Side-chain replacements in a minibinder against an SIS domain-containing protein

The target is an SIS domain-containing protein from Bacillus sp. T3, and this sequence may be just one domain of it: MEIIENIPREQIERIVKQISSSRRVVILGFEKHQIQALELQKKILLAGKFCECNTNIFKQMDALDTLTEADMIITISIQGQLLSEEFLLFEKIKRTKGKSLLITFSKPHQHPNLFDEILQCGKIENSAVSSQTLLRLFDVLFH

The starting design is a minibinder of 77 residues: MPTREEIISSARRDAEELLERFRREGNATREEIFIAFGALLFRYLDLADENGLSPEAPDELLDIAIEYARRSLSLLQ

Predicted structure:
Amino acid sequence: MEIIENIPREQIERIVKQISSSRRVVILGFEKHQIQALELQKKILLAGKFCECNTNIFKQMDALDTLTEADMIITISIQGQLLSEEFLLFEKIKRTKGKSLLITFSKPHQHPNLFDEILQCGKIENSAVSSQTLLRLFDVLFH
Amino acid sequence: MPTREEIISSARRDAEELLERFRREGNATREEIFIAFGALLFRYLDLADENGLSPEAPDELLDIAIEYARRSLSLLQ
């Protein structure tokens, strides 16, 4: 059965409710995940929610500095590699206000509980599979 | 037993040295710059933890790494 269908219904409901109740959303996608991040931004905008998605890491960090507890952060990370631009950004997120969601294919021990919610999309097989899985997830979130 | 001030000063000095190396050599890639400042941050976060420093020290160390990574990446333009 598909990995997305194994995600607890309660978690999906929490995420949808958090997006809906947030004043605005900042989406952080790293270099090879930027297409999926922009697609998520489009779906959130079509749902009527203010949503920012920057492609430059320093603009992403600047956006994080403007967040309040009423705002939400959604991070899409497929691998969570140490000593990469993900590392600096994750350390920045620890110090940022707002409710944080990580959507990831990495194992929990690679992303210690730094986020308010972590959505595991299962085991990564290759970039094509992970991209399709993310698109299906977004359809579920906004169905 | 290094103090918070000594750790922060050492991190800033190391970051400045990395920036000057990148400026002098002129051939760094985006990936090399992030690896360098990530490694610097990782090392100093460990040192701060080992010395039981307050949460303000990790905040300052992160700010240093981000500041110098940003300045180093501007050299690529």

The site is a largely helical surface where the target's nonpolar Ile57, Phe58, Met61, Leu82, Phe87 and Leu88 lie alongside its charged Asp62, Glu85, Glu91, Lys92 and Arg95. The starting design meets it with its second and third helices. Every structure and binding outcome here is computed rather than measured. Each variant is made from the running best, initially the starting design, and compared with it; all replacements are in the binder.

Can the Arg30Lys variant out-bind the running best in the prediction? No, it falls short. Arg30, on the binder's second helix, forms a salt bridge with target Glu85, and with lysine there the binder cannot be placed with confidence. Lysine keeps the positive charge, so the loss suggests that arginine's longer reach or its broad, hydrogen-bonding guanidinium group matters too.

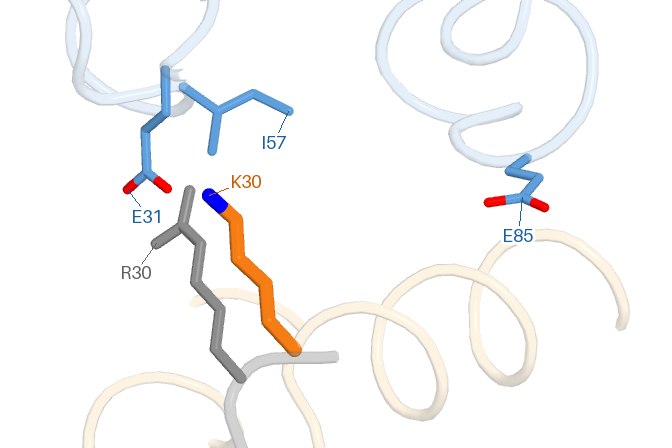
Arg30Lys is shown with target Glu31, Ile57 and Glu85, the old side chain in gray, the new one in orange and the target's residues in blue. Throughout, dashed lines are the polar contacts of just the one model drawn; the description keeps to bonds found in a majority of the models.

What does Arg70Gln do to predicted binding? It weakens it greatly. Arg70, on the binder's third helix, both lies against target Phe58 and pairs with target Asp62. The variant has no reliable bound arrangement. Glutamine is neutral and shorter, so it cannot keep the salt bridge and probably covers less of the aromatic ring.

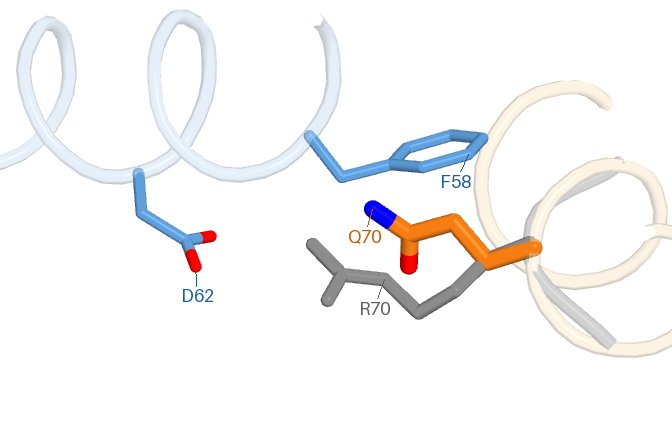
Arg70Gln is laid onto the earlier design's pose beside target Phe58 and Asp62.

What is the predicted binding consequence of Phe34Tyr? Decline, and a large one. The binder's Phe34 reaches from the second helix to target Ile57, Phe58, Glu85 and Leu88. Tyrosine adds only a hydroxyl, yet the complex becomes uncertain. This mostly nonpolar spot may offer that group neither room nor a suitably placed hydrogen-bond partner.

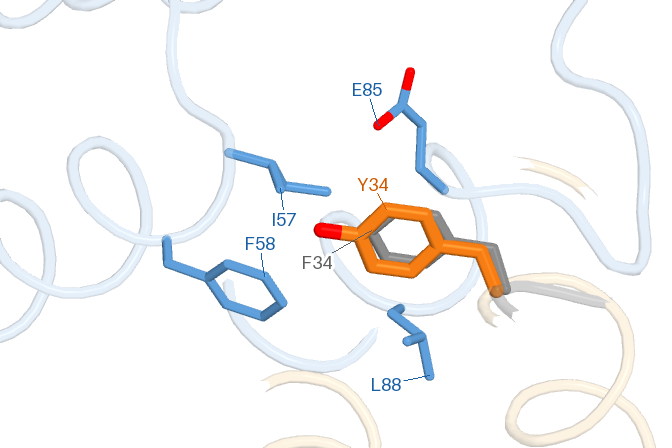
Phe34Tyr is overlaid on the earlier design's pose among target Ile57, Phe58, Glu85 and Leu88.

Is the Leu62Met variant expected to out-bind the running best? No, it falls far short. Leu62, on the binder's third helix, rests against target Glu91, Lys92 and Arg95, charged residues whose hydrocarbon stems can support a nonpolar neighbor. Methionine yields no convincing placement. It is also hydrophobic, so leucine's compact, branched shape may be what suits this position.

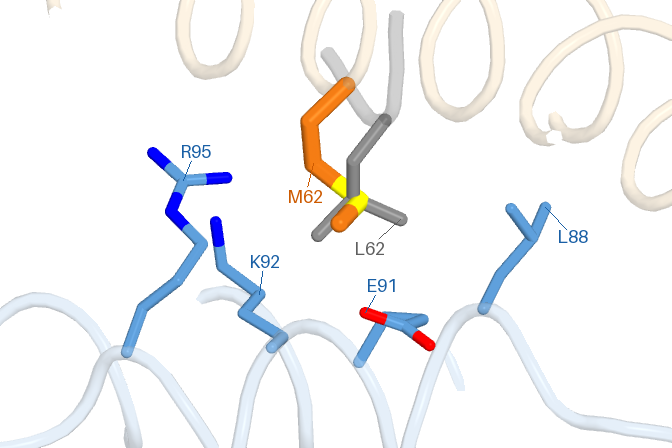
Leu62Met is shown with target Leu88, Glu91, Lys92 and Arg95.

What does Asp59Gln do to modelled binding? It weakens it sharply. Asp59, on the binder's third helix, makes a salt bridge to target Arg95, and the variant has no dependable position on the target. Glutamine can still form hydrogen bonds, which points to the missing negative charge as the likely cost, though its extra length could contribute.

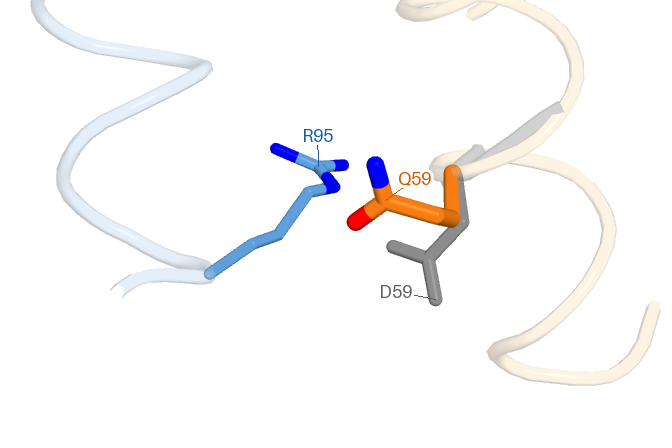
Asp59Gln is set onto the earlier design's pose next to target Arg95.

Which word describes the computed binding consequence of Ala57Gly? Decline, and a steep one. The binder's Ala57, in the third helix, has no consistent contact with the target, so contacts do not explain why the complex becomes doubtful. Glycine makes a backbone more flexible and may loosen the helix that presents the binder's Asp59 and Leu62.

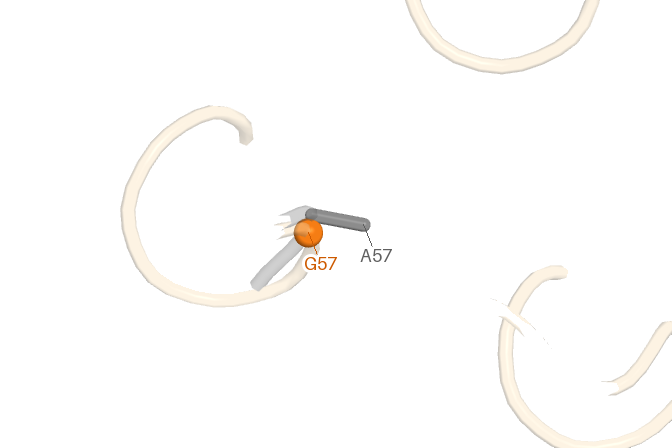
Ala57Gly is laid onto the earlier design's pose, with no target residue close enough to be drawn.

Can the Ile35Gln variant out-bind the running best in the model? Yes, it can. Ile35, on the binder's second helix, only grazes target Leu83, and glutamine is just as lightly in touch with target Ser84. Elsewhere, binder Ala69 gains a contact with target Phe58, while binder Phe42 loses its contact with target Leu82. A polar side chain may suit this edge of the interface and let the binder settle a little differently. Gln35 is carried forward in the new running best.

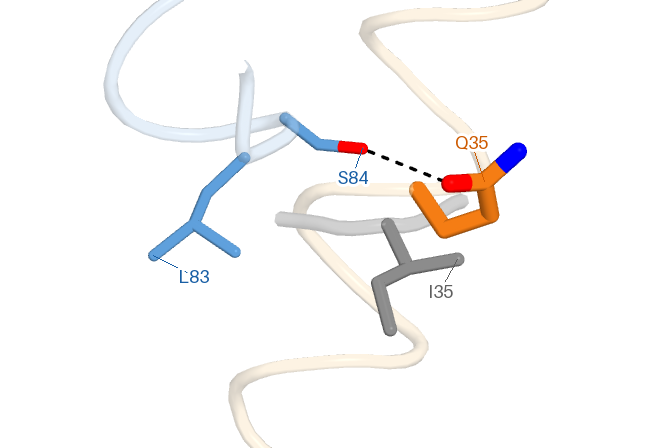
Ile35Gln is shown with target Leu83 and Ser84.

What does Phe34His do to predicted binding? It weakens it severely. In the running best, binder Phe34 nestles among target Phe58, Ser84, Glu85 and Leu88; with histidine, no trustworthy complex emerges. Histidine is smaller than phenylalanine and tyrosine is larger, but both are more polar, so together they suggest a preference for a wholly nonpolar ring.

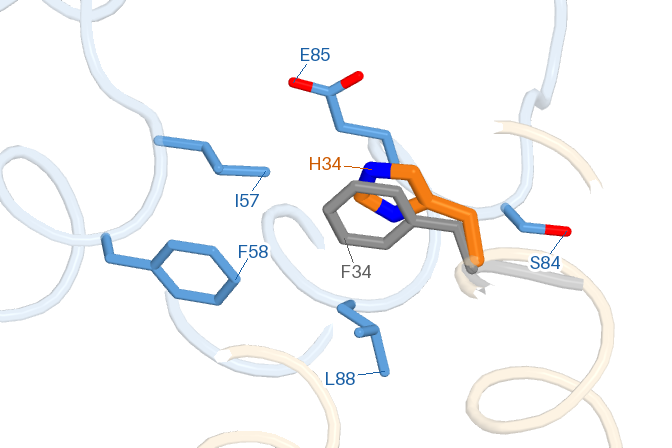
Phe34His is overlaid on the earlier design's pose among target Ile57, Phe58, Ser84, Glu85 and Leu88.

What is the expected binding consequence of Pro58Ser? Decline, by a wide margin. Pro58, early in the binder's third helix, merely brushes target Arg95, yet serine leaves the binder's placement unresolved. So faint a contact hardly accounts for the loss. Proline restricts the backbone and often suits the first turn of a helix, so its role may be structural.

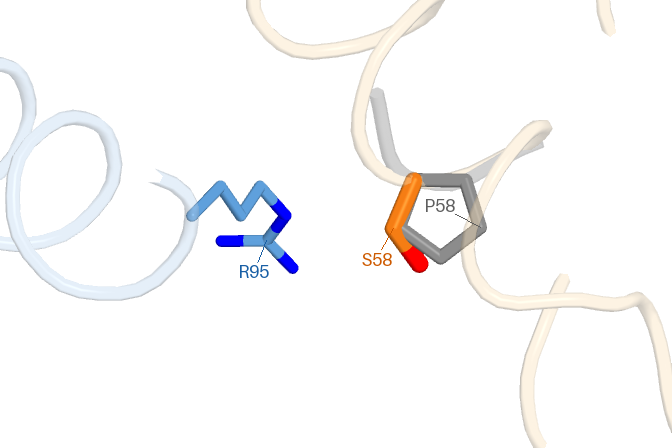
Pro58Ser is set onto the earlier design's pose near target Arg95.

Is the Asp63Gln variant predicted to out-bind the running best? No, it falls well short. Asp63, on the binder's third helix, has only a marginal contact with target Lys92, and the variant lacks a clear binding arrangement. Opposite charges attract even without a steady salt bridge, so neutralizing the aspartate may remove a useful pull toward this positive part of the target.

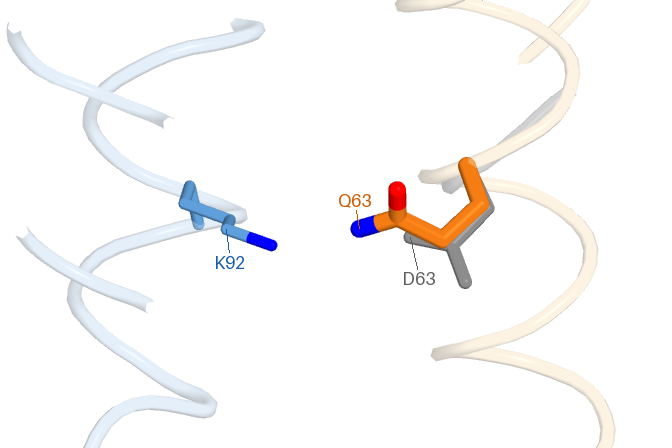
Asp63Gln is laid onto the earlier design's pose beside target Lys92.

What does Ala65Phe do to computed binding? It weakens it greatly. Ala65, on the binder's third helix, just reaches target Leu88, and with phenylalanine the two proteins have no reliable fit. A light contact need not mean there is a cavity to fill: the bulky ring may collide with the target or with the binder's own helices.

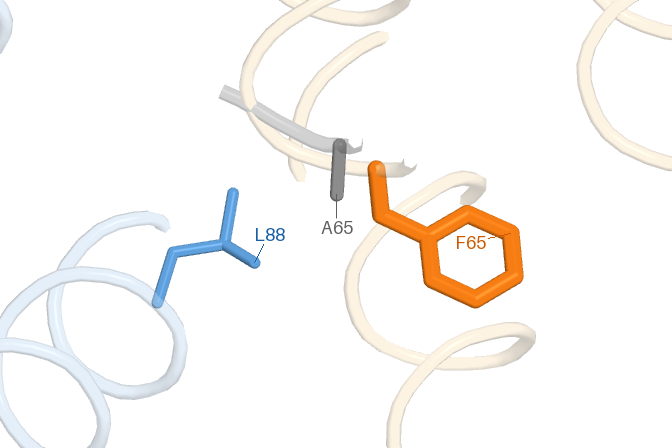
Ala65Phe is shown with target Leu88.

What verdict sums up the predicted binding consequence of Arg70His? Decline, and a large one. The binder's Arg70 spans target Phe58 and Asp62, whereas the histidine variant cannot be positioned with any certainty. Like glutamine, histidine is shorter than arginine, and it is mostly uncharged at neutral pH. Both results suggest that this position depends on reach, positive charge or the two together.

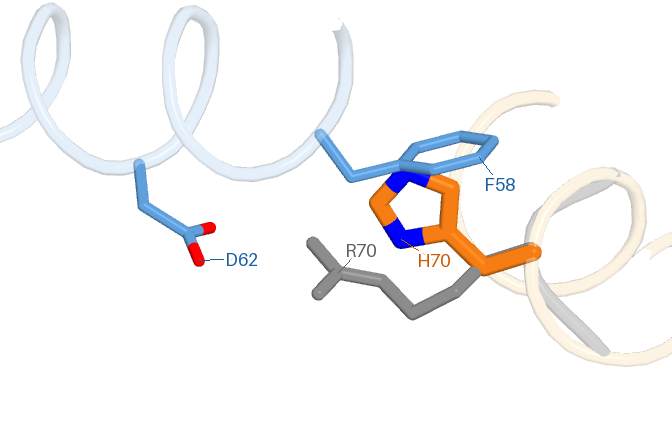
Arg70His is overlaid on the earlier design's pose with target Phe58 and Asp62.

Can the Pro58Asp variant out-bind the running best in the prediction? No, it falls far short. The binder's Pro58 makes glancing contact with target Arg95, which an aspartate could in principle attract, but no credible complex results. Since serine also fares badly, the likelier explanation is the loss of proline's backbone constraint, for which a complementary charge does not appear to compensate.

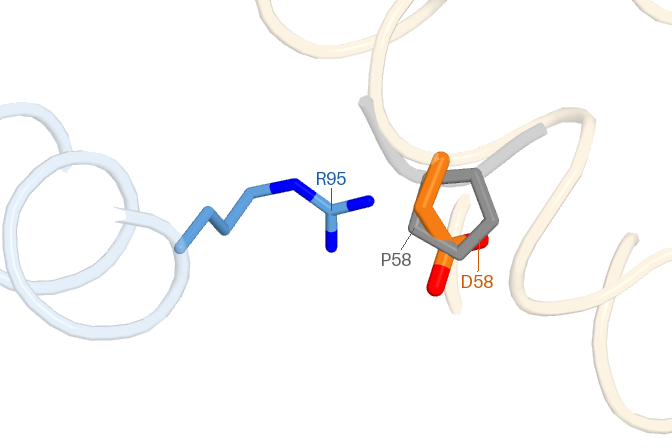
Pro58Asp is shown with target Arg95.

What does Leu73Ile do to modelled binding? It strengthens it. Leu73, on the binder's third helix, sits against target Phe58, and isoleucine keeps the same partner, so the contacts alone do not explain the gain. The two side chains are isomers, and moving the branch closer to the backbone may give a snugger fit to the ring. Ile73 joins Gln35 in the running best.

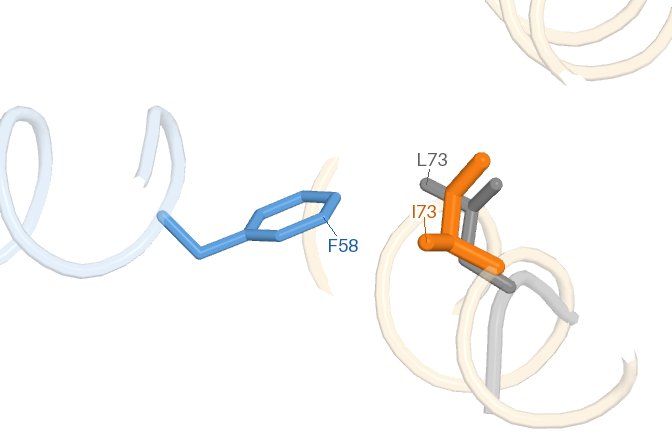
Leu73Ile is shown with target Phe58.

What is the computed binding consequence of Phe42Arg? Improvement. Phe42, on the binder's second helix, leans on target Phe87, and arginine does likewise. Arginine can lay its hydrocarbon stem or flat, positive tip against an aromatic ring while tolerating water better than phenylalanine. That may be the advantage, although the unchanged partner leaves the cause open. Arg42 is carried forward with Gln35 and Ile73.

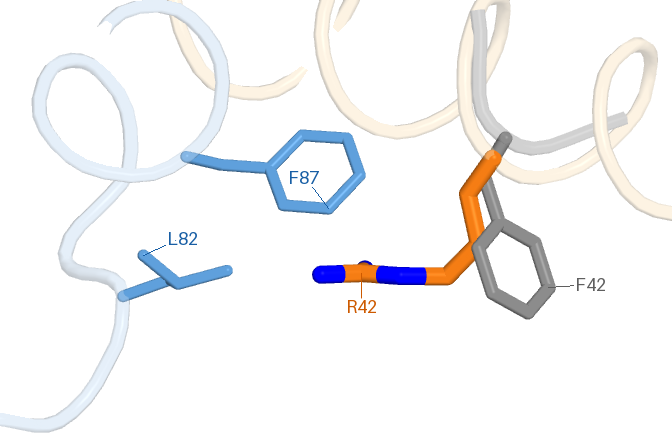
Phe42Arg is shown with target Leu82 and Phe87.

Is the Thr3Ser variant expected to out-bind the running best? No, it roughly ties. Position 3 lies in a loop near the binder's amino terminus, where neither threonine nor serine makes a lasting contact with the target. Exchanging one small hydroxyl-bearing side chain for another presumably leaves the interface undisturbed. The running best keeps Thr3.

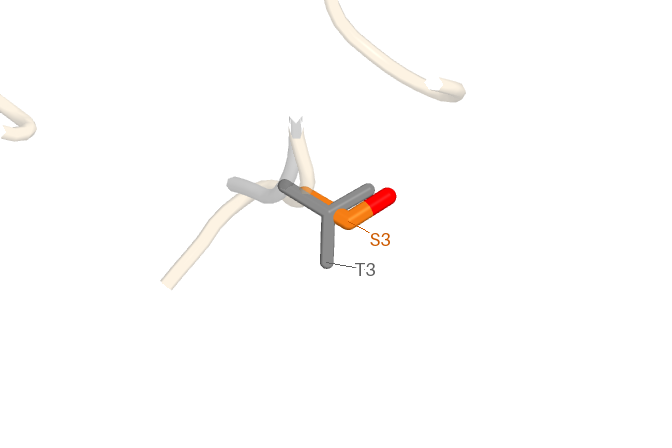
Thr3Ser is shown with no target residue near enough to be drawn.

What does Leu62Trp do to predicted binding? It weakens it drastically. In the running best, binder Leu62 fits against target Glu91 and Lys92, and tryptophan leaves the bound arrangement in doubt. Its double ring is probably too bulky. Methionine is close to leucine in size and also loses heavily, so shape seems to matter as well as volume.

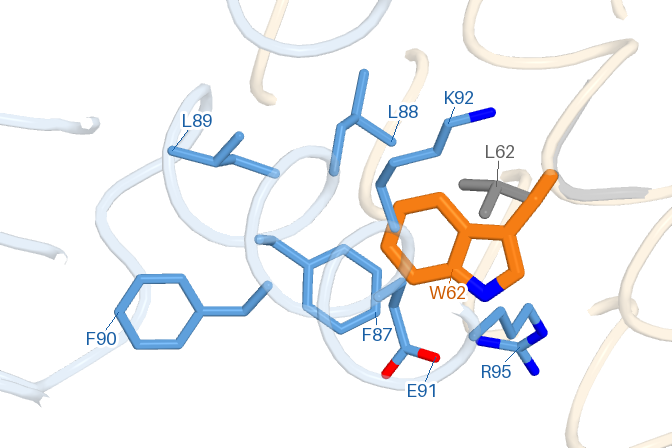
Leu62Trp is laid onto the earlier design's pose among target residues including Phe87, Leu88, Glu91, Lys92 and Arg95.

Which design is best overall? It is the one carrying Ile35Gln, Phe42Arg and Leu73Ile, which is predicted to bind far better than the starting design and has a confidently modelled interface. Its sequence is: MPTREEIISSARRDAEELLERFRREGNATREEIFQAFGALLRRYLDLADENGLSPEAPDELLDIAIEYARRSISLLQ

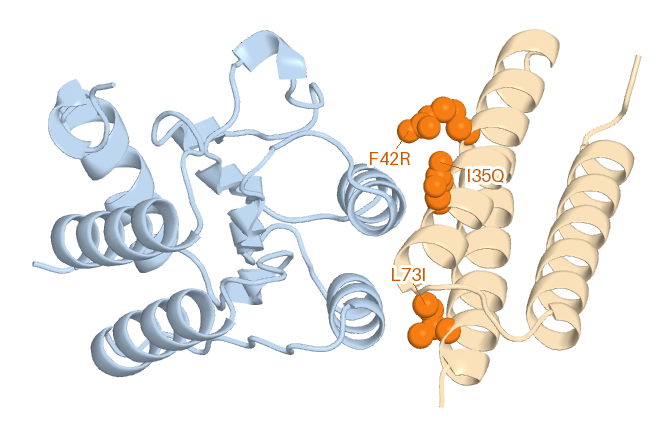
The whole final complex is shown with the target in pale blue, the binder in pale orange and the side chains that differ from the start as orange spheres.

What, then, does this target want from a binder? The predictions favor close-fitting cover for its exposed nonpolar residues. Target Phe58 is the hub, met by the binder's Phe34, Ile66, Ala69, Arg70 and Ile73, with Ile66 also reaching target Met61. Binder Phe34 and Leu41 cover target Leu88, binder Leu41 and Arg42 meet target Phe87, and binder Leu41, Leu45 and Leu62 lie against target Glu91. Among the side chains tried, the favored ones are phenylalanine at binder position 34, leucine at 62 and isoleucine at 73, while glutamine at 35 and arginine at 42 do better than the nonpolar originals.

The predictions also favor keeping the salt bridges from binder Arg30 to target Glu85, binder Asp59 to target Arg95 and binder Arg70 to target Asp62. They argue against neutral replacements at binder positions 59, 63 and 70, lysine at 30, polar rings at 34, methionine at 62 and large aromatics at 62 or 65. They favor retaining the binder's Ala57 and Pro58 too, which have little or no contact with the target but may hold the third helix in shape.